# Shaping an antibody against a cyanophage baseplate protein

The target is the cyanophage baseplate Pam3 plug gp18 domain-containing protein: MQLVQISAVPSQQFSIPLGGNNYDIKLYSIDGAMAYDLDINSQRLDNNGVWLISGFKMFNDVPLLVYRSQEVNGNLLLQISEDEIPDYTRFGLSQFLYYLTASEAEAYRTVTDL

The starting binder is an antibody Fv: VH: QVQLTESGPGLVAPSQSLSITCTVSGFSLTSRKVHWVRQPPGKGLEWLVVIYRKGGGVYNSALKSRLSISKDNSKSQVFLKMNSLQTDDTAMYYCARSLTMDYWGQGTTLTVSS VL: DIELTQSPATLSVTPGDSVSLSCRASQSLYYNLHWYQQKSHESPRLLIKYLRARESGIPSRFSGSGSGTDFTLSINSVETEDFGMYFCQQGYSFSSTFGGGTKLEIK

This is the structural model for those sequences.
């Protein structure tokens, strides 16, 4: 797994190369919950500006690309203690974002049955 | 109050199979993963296996041909089975919850002797 | 598999001394290194999770540091209750590994 540096702030947006692909990531707080938008290799340019994932809620142990067909490029997972929920004030302290290769993402789904 | 309690046969002959149970309270097995860890007399800790919240197991690679883990969420029980016991499987067997093993049982002693 | 090497195997000190216990990983763990204490005839107890976060109820004389592959548990001014075994544990992969342990004993 590869660590993706994230800040302890209510809203952030960045682009990062991961596994030979470019990931555009938005993380933001809505009503005390963490949400995200995600796009890969600017796919939105071929989809009328619509991001691959938009406005999804973050959950414990749930990779950000929720469908297996999306995992061909790998996945992103917020590693978090089971007694916490996604919380930007904990980013970098007890909550860490990781990139999983496609094979790591498949292994993760095998053990979690997601 | 979070509590884990191990129970097992105490004494088993070589070549037989071990079956030990971890009974948990104060949390749900649908919300937390559970580990088995053993400690031979006078030696260090050896991680054996984890069962994920949805029932997938990940095993110590040196032992995985002999280990099996399962659980019953409604009974709050996790079951460890180990086949082909040898005298060097003599140890204290602990269950512990969560990724960071924040709660441990008191352990149950297994002696493998003819 | 990820190997964890703890050193020294035994550390003899007088109460009031400050000490450092080493854990070295065979690959980068980032923050996925945790420390446990085990006193004689007791179950292990989590001290520090995610490299540097003290578990609730753990005295401030315990601290964790390090990066990548080299990690340290520091105990500032050892107390008589601190003698026992100390283990590092990695939770980086889907499996886990413990180090061999360091025995902290009275001199």
């Amino acid at each position: 797994m590869q660590l993706v540096q994230i800040s302890a702030v209510p809203s952030q947006q960045f682009s990062i190369p991961l596994g030979g692909n470019n990931y555009d990531i938005k993380l933001y707080s809505i009503d005390g919950a963490m949400a995200y938008d995600l796009d890969i290799n600017s796919q939105r340019l071929d989809n009328n500006g619509v991001w691959l994932i938009s406005g999804f809620k973050m959950f414990n142990d749930v990779p950000l690309l929720v469908y297996r067909s999306q995992e061909v490029n790998g996945n992103l997972l917020l590693q978090i203690s089971e007694d916490e929920i996604p919380d930007y004030t904990r980013f970098g302290l007890s909550q860490f974002l990781y990139y999983l290769t496609a094979s790591e993402a498949e292994a993760y789904r095998t053990v979690t049955d997601l | 109050q979070v509590q884990l309690t191990e129970s097992g046969p105490g004494l088993v002959a070589p070549s037989q199979s071990l079956s030990i149970t971890c009974t948990v309270s104060g949390f749900s097995l649908t919300s937390r993963k559970v580990h088995w860890v053993r400690q031979p007399p006078g030696k260090g800790l050896e991680w054996l296996v984890v069962i994920y919240r949805k029932g997938g197991g990940v095993y110590n690679s040196a032992l995985k041909s002999r280990l099996s883990i399962s659980k019953d969420n409604s009974k709050s029980q996790v079951f460890l089975k180990m086949n082909s016991l040898q005298t060097d499987d003599t140890a204290m067997y602990y269950c512990a919850r969560s990724l960071t093993m924040d709660y441990w049982g008191q352990g149950t002693t297994l002696t493998v002797s003819s | 598999d990820i190997e964890l090497t703890q050193s020294p195997a035994t550390l003899s000190v007088t109460p009031g001394d400050s000490v450092s216990l080493s854990c070295r990983a065979s690959q980068s763990l980032y923050y996925n290194l945790h420390w446990y204490q085990q006193k004689s005839h007791e179950s292990p107890r989590l001290l520090i999770k995610y490299l540097r976060a003290r578990e609730s109820g753990i005295p401030s004389r315990f601290s964790g540091s390090g990066s990548g592959t080299d990690f340290t548990l520091s105990i500032n001014s050892v107390e008589t209750e601190d003698f026992g075994m100390y283990f590092c544990q990695q939770g980086y992969s889907f499996s886990s590994t413990f180090g061999g342990g360091t025995k902290l004993e009275i001199k």

The site includes the target's N-terminus, strand residues Gln79, Phe96 and Tyr98, acidic loop residues Asp61, Glu82 and Asp83, and a helix carrying Ala107, Tyr108 and Val111. Binder residues are marked heavy or light and numbered sequentially along each chain; unmarked residues are the target's.

Every structure here is predicted, and every binding outcome is inferred from those predictions without measurement. Each candidate is compared with the baseline, the best design so far.

## 1. Heavy Gly56Asp

Heavy Gly56 in CDR-H2 only grazes Val111. Could aspartate cost the binder some grip?

Yes, the predicted grip loosens greatly, and the change is dropped. No reliable pose emerges, so any explanation is tentative: the loop may need glycine's flexibility, or a charge may sit badly beside Val111.

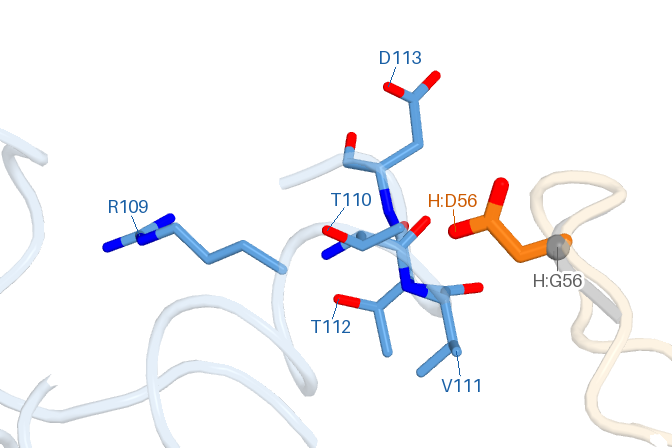
Heavy Gly56Asp laid onto the baseline pose near Val111 and Thr112, with the old side chain gray, the new orange and target residues blue. Each close-up shows one of several predicted models, with close polar atoms joined by dashes; the text counts only contacts that most of the models share.

## 2. Heavy Leu99Arg and light Ser93Phe

Heavy Leu99 in CDR-H3 hydrogen-bonds to Glu82 through its backbone; light Ser93 in CDR-L3 has no lasting contact. Do these changes affect binding at all?

Yes, predicted binding strengthens greatly, and both enter the baseline. The arginine keeps the backbone bond, forms a salt bridge with Asp61 and bonds to Ile80's backbone. The phenylalanine packs against Met1, Leu100, Glu104 and Tyr108. Charge pairing and buried nonpolar surface could each contribute.

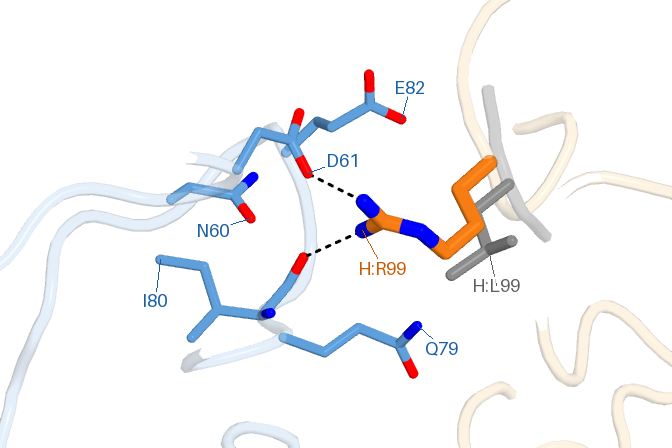
Heavy Leu99Arg with Asp61, Ile80 and Glu82.

## 3. Heavy Arg53Tyr and heavy Arg99Ser

Heavy Arg53 in CDR-H2 and heavy Arg99 both form salt bridges with Asp61. Is this candidate going to bind worse?

No, about equally in the prediction, so the baseline stays. The tyrosine hydrogen-bonds to Asp61, while the serine bonds to Glu82 through both backbone and side chain. Neutral polar groups apparently suffice here.

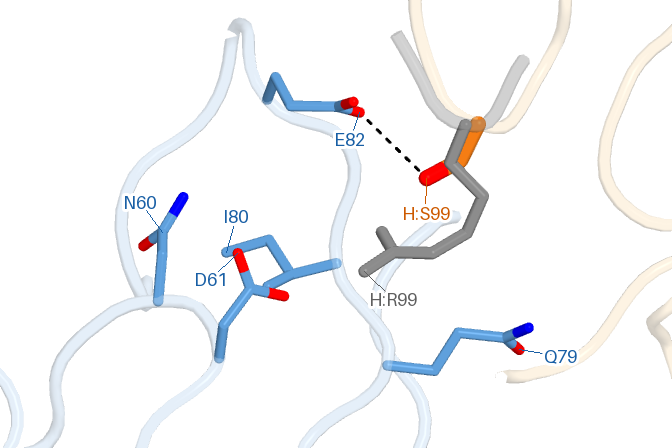
Heavy Arg99Ser with Asp61, Ile80 and Glu82.

## 4. Light Tyr31His

Light Tyr31 in CDR-L1 rests against Leu3 and Phe96. How should histidine affect complex formation?

Complex formation is predicted to be disfavoured, so tyrosine stays. Histidine reaches only Phe96, and light Arg52 loses its bond to Gly92's backbone. The smaller, more polar ring probably covers this hydrophobic patch less well.

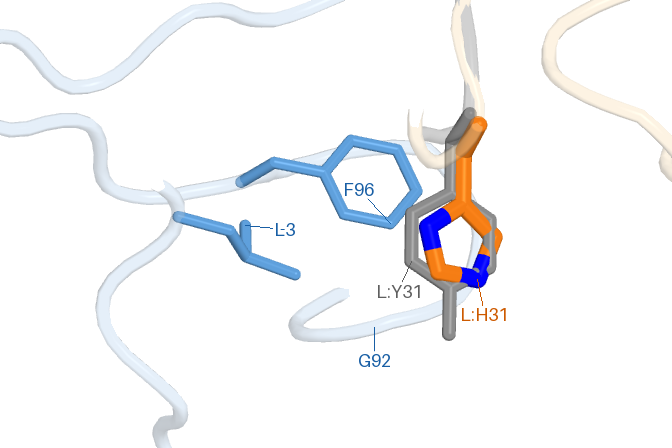
Light Tyr31His with Leu3, Gly92 and Phe96.

## 5. Heavy Arg99Tyr and light Tyr30His

Heavy Arg99 engages Asp61, Ile80 and Glu82; light Tyr30 in CDR-L1 lies against Gln2, Leu3 and Tyr98. Could these changes loosen the grip?

Yes, the modelled grip loosens, and neither is kept. Heavy Tyr99 retains the Glu82 bond but trades Asp61 and Ile80 for Gln79. The histidine touches only Leu3. Either lost charge pairing or reduced packing could be responsible.

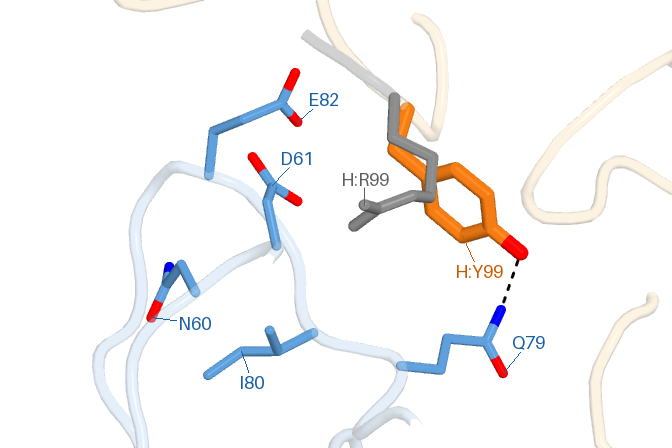
Heavy Arg99Tyr with Asp61, Gln79 and Glu82.

## 6. Light Asn32Leu

Light Asn32 in CDR-L1 hydrogen-bonds to Tyr98. Does leucine do anything to binding?

Yes, it sharply weakens predicted binding and is discarded. Leucine still touches Tyr98 but cannot hydrogen-bond with its side chain, probably leaving the target's hydroxyl without a partner.

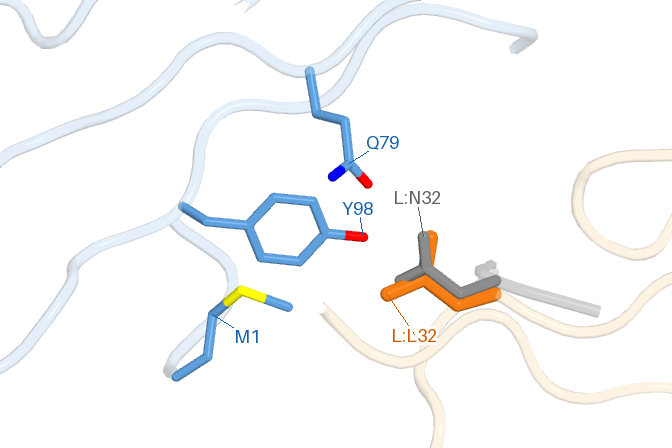
Light Asn32Leu with Gln79 and Tyr98.

## 7. Heavy Arg32Tyr

Heavy Arg32 in CDR-H1 lies against Glu82 and bonds to its backbone. Will the tyrosine candidate bind worse?

No, it is predicted to bind better and becomes the baseline. The ring packs on Glu82, and neighbouring heavy Lys33 gains a salt bridge and a backbone bond to that residue. This rearrangement may outweigh light Lys49 losing Ser81 and Asp83, and heavy Asp102 approaching the like-charged Asp83.

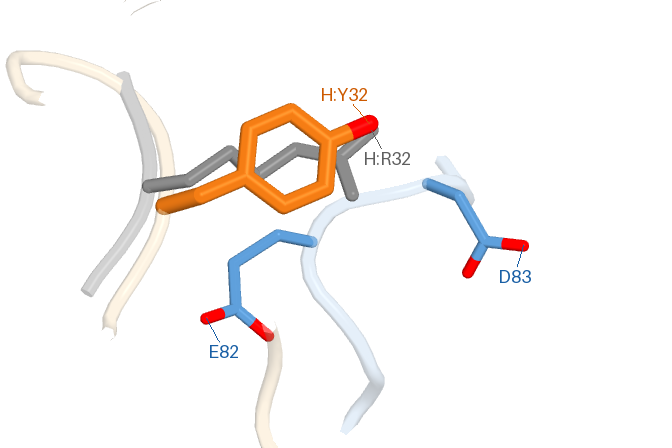
Heavy Arg32Tyr with Glu82 and Asp83.

## 8. Heavy Arg53Pro

Heavy Arg53 forms a salt bridge with Asp61. What should proline do to complex formation?

It is predicted to leave complex formation essentially unaffected, and arginine stays. Proline makes no persistent contact, while heavy Lys54 settles against Thr112. The salt bridge seems dispensable.

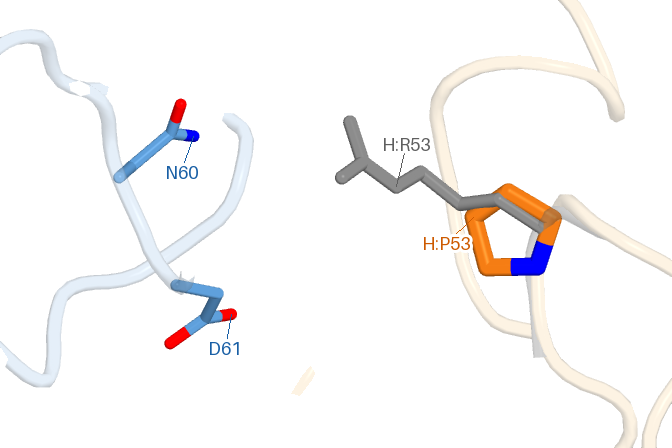
Heavy Arg53Pro with Asn60 and Asp61.

## 9. Heavy Ser31Leu and light Phe93Leu

Heavy Ser31 in CDR-H1 brushes Glu82; light Phe93 contacts Met1, Leu100 and Glu104. Could two leucines cost some grip?

No, the computed grip stays much as before, and the baseline stands. Heavy Leu31 remains marginal, and light Leu93 keeps only Met1. Light Tyr50 gains a bond to Ser81's backbone, perhaps offsetting the lost packing.

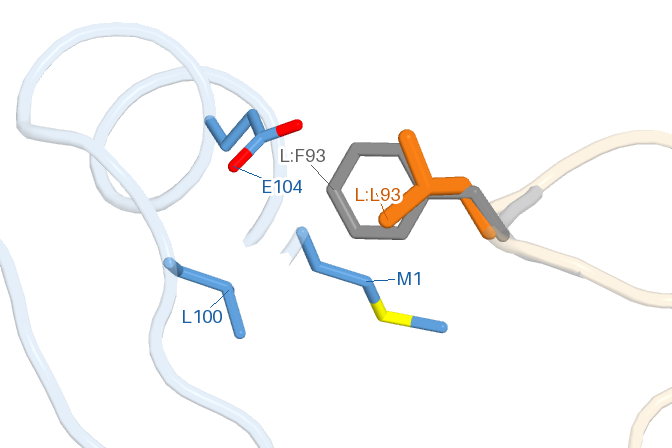
Light Phe93Leu with Met1, Leu100 and Glu104.

## 10. Heavy Lys33Tyr

Heavy Lys33 in CDR-H1 holds Glu82 by a salt bridge and a backbone bond. Does tyrosine alter binding at all?

Yes, it weakens predicted binding, so lysine stays. Tyrosine keeps the backbone bond, packs on Glu82 and hydrogen-bonds to Asp61, but these apparently cannot replace the charge pair. Light Phe94 also loses Val111.

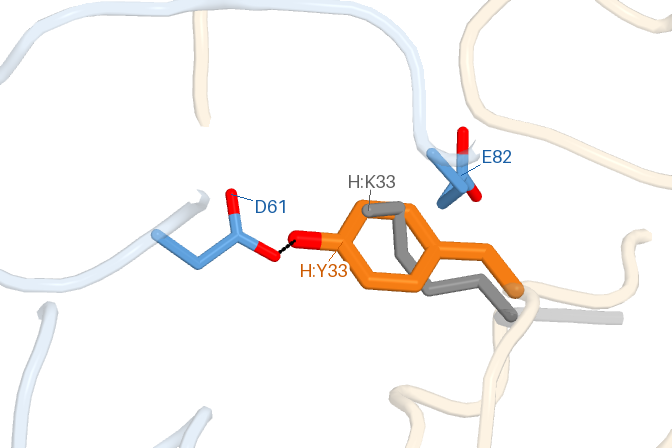
Heavy Lys33Tyr with Asp61 and Glu82.

## 11. Light Phe94Leu

Light Phe94 in CDR-L3 sits against Ala107 and Val111. Is the leucine candidate going to bind worse?

No, better according to the prediction, and it becomes the baseline. Leucine keeps both contacts and adds Tyr108, suggesting that its branched shape fits the helix more closely. Heavy Arg53 and heavy Lys54 now reach Leu114, and the arginine bonds to Asn60's backbone.

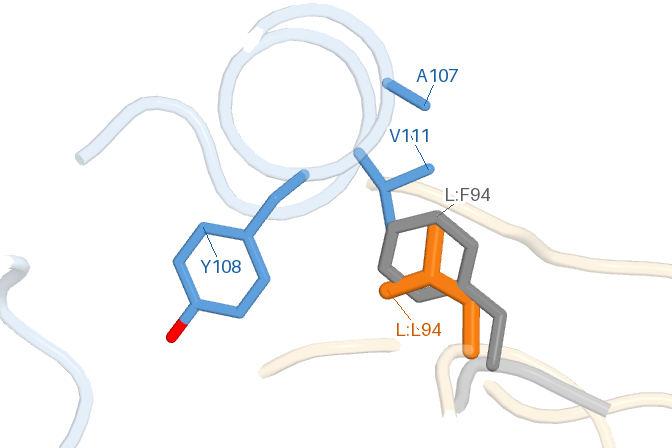
Light Phe94Leu with Ala107, Tyr108 and Val111.

## 12. Heavy Arg99Lys and heavy Asp102Asn

Heavy Arg99 now packs on Gln79, keeping its Glu82 bond; heavy Asp102 in CDR-H3 sits near the like-charged Asp83. How should this pair affect complex formation?

Little difference is predicted, and neither is kept. Lysine reproduces arginine's contacts. Asp83 gains hydrogen bonds from heavy Asn102 and heavy Tyr32, plus a salt bridge with heavy Arg97. Light Tyr50 loses its bonds to Ser81, possibly cancelling those gains.

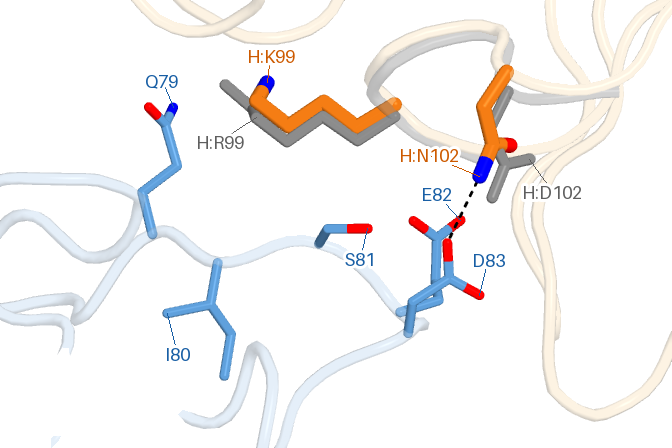
Heavy Arg99Lys and heavy Asp102Asn with Gln79, Glu82 and Asp83.

## 13. Heavy Ser31Val and heavy Ser98Tyr

Heavy Ser31 and heavy Ser98, the latter in CDR-H3, both skim Glu82. Could these changes cost some grip?

Yes, the predicted grip loosens, and both are dropped. Valine makes no lasting contact. The new tyrosine packs on Glu82, while heavy Tyr32 loses its packing there and heavy Lys33 its backbone bond. Crowding by the ring is plausible, though neither change is tested alone.

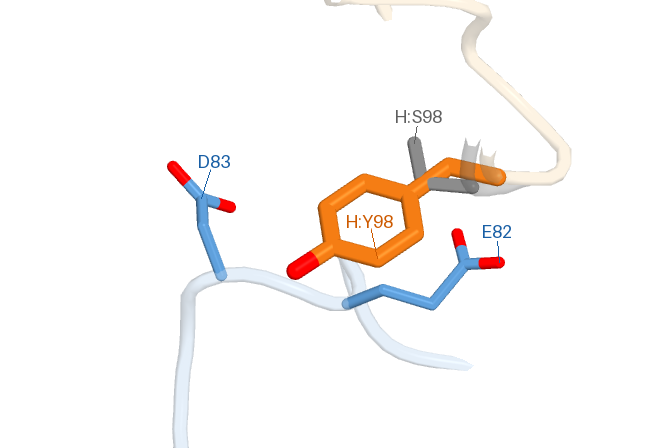
Heavy Ser98Tyr with Glu82 and Asp83.

## 14. Heavy Gly57Ala and light Tyr30His

Heavy Gly57 in CDR-H2 has no regular contact; light Tyr30 lies against Leu3 and Tyr98. Does this pair do anything to binding?

Not really: it is predicted to be neutral, and the baseline remains. Alanine stays clear, and histidine keeps both contacts. This hints that heavy Arg99Tyr drove the loss in candidate 5, although the baselines differ.

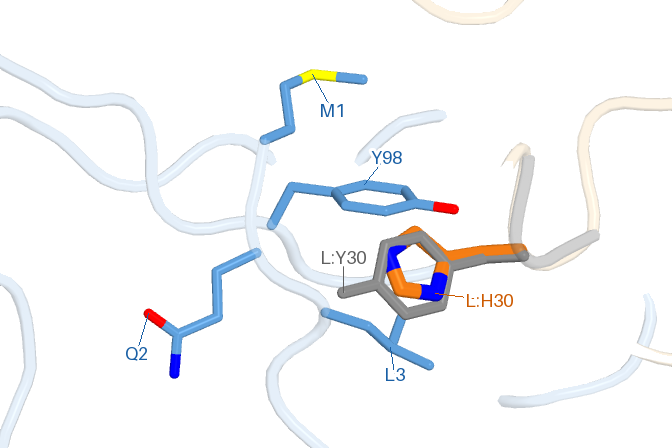
Light Tyr30His with Leu3 and Tyr98.

## 15. Light Ala53Tyr

Light Ala53 in CDR-L2 just reaches Leu93. Will the tyrosine candidate bind worse?

No, about equally in the model, so alanine stays. Tyrosine hydrogen-bonds to Arg90 and rests on Leu93 and Ser94. These contacts may be too exposed to add much.

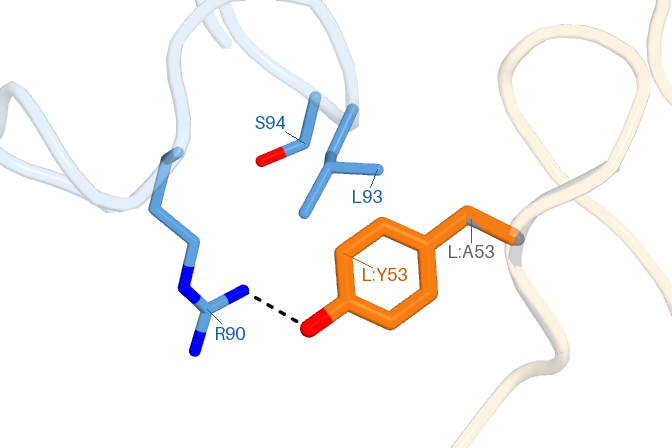
Light Ala53Tyr with Arg90, Leu93 and Ser94.

## 16. Heavy Arg99Ser and light Tyr92Phe

Heavy Arg99 contacts Gln79 and Glu82. Light Tyr92 in CDR-L3 packs on Met1, bonds to its backbone, and uses its own backbone to bond to Gln79. What should happen to complex formation?

It is predicted to be about as favourable, leaving the baseline in place. Serine again bonds to Glu82. Phenylalanine loses the hydrogen bond to Met1 but keeps the other contacts and adds Tyr98, suggesting the hydroxyl is optional.

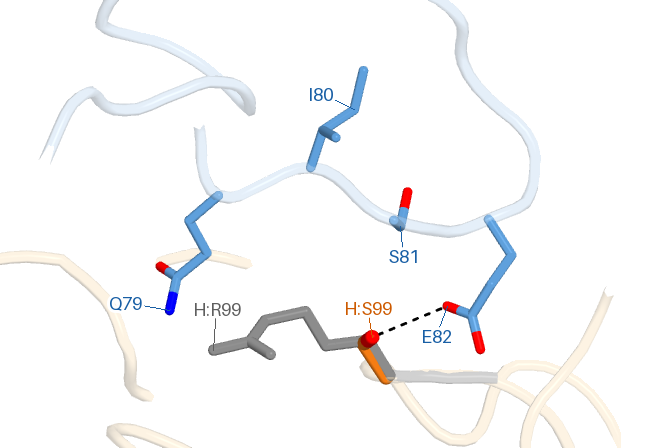
Heavy Arg99Ser with Gln79 and Glu82.

## 17. Heavy Arg53Leu and light Ala53Leu

Heavy Arg53 engages Asn60, Asp61 and Leu114; light Ala53 grazes Leu93. Could these leucines loosen the grip?

No, the predicted grip holds about steady, and neither is adopted. Heavy Leu53 loses all those contacts, while light Leu53 packs on Leu93 and Ser94. As before, both positions seem permissive.

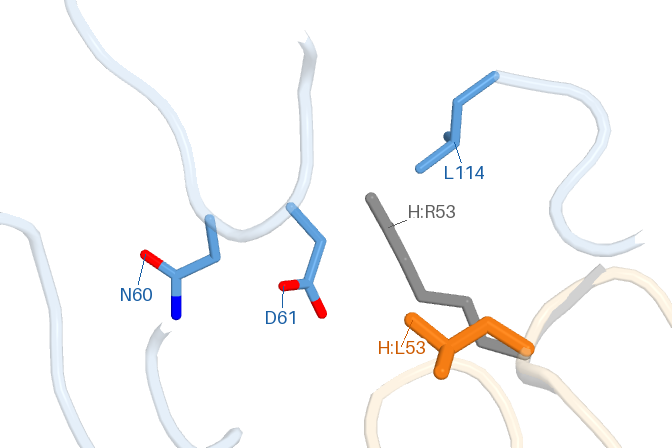
Heavy Arg53Leu with Asn60, Asp61 and Leu114.

## The resulting design

Candidate 11 is best overall, with a confidently modelled interface and far better predicted binding than the start. It carries heavy Arg32Tyr, heavy Leu99Arg, light Ser93Phe and light Phe94Leu.

Its sequence is: VH: QVQLTESGPGLVAPSQSLSITCTVSGFSLTSYKVHWVRQPPGKGLEWLVVIYRKGGGVYNSALKSRLSISKDNSKSQVFLKMNSLQTDDTAMYYCARSRTMDYWGQGTTLTVSS VL: DIELTQSPATLSVTPGDSVSLSCRASQSLYYNLHWYQQKSHESPRLLIKYLRARESGIPSRFSGSGSGTDFTLSINSVETEDFGMYFCQQGYFLSSTFGGGTKLEIK

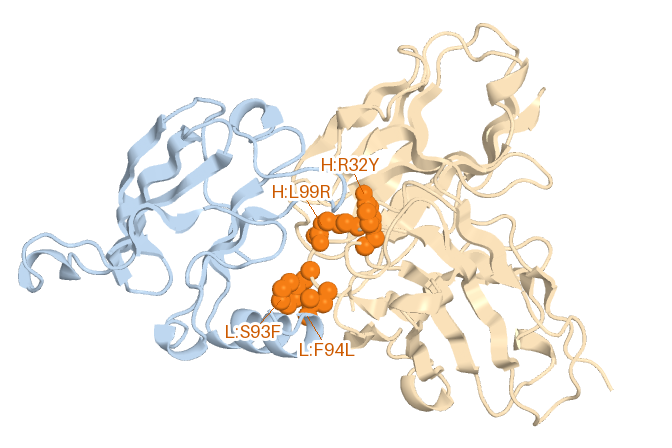
The final complex, with the target pale blue, the binder pale orange and side chains differing from the start as orange spheres.

## What this target wants

Around Glu82, the predictions favour tyrosine at heavy 32, a positive lysine at heavy 33 and a backbone hydrogen bond from heavy 99, where arginine, lysine and serine all appear workable. Across the light chain, they favour tyrosine at 31 over Leu3 and Phe96, hydrogen-bonding asparagine at 32 for Tyr98, a hydrophobic side chain at 93 against Met1, and leucine at 94 on the helix. Position 53 in either chain appears tolerant.

The predictions argue most strongly against aspartate at heavy 56 and leucine at light 32, then against histidine at light 31 and tyrosine at heavy 33. Tyrosine at heavy 98 or 99 is also suspect, though each appears only alongside another change.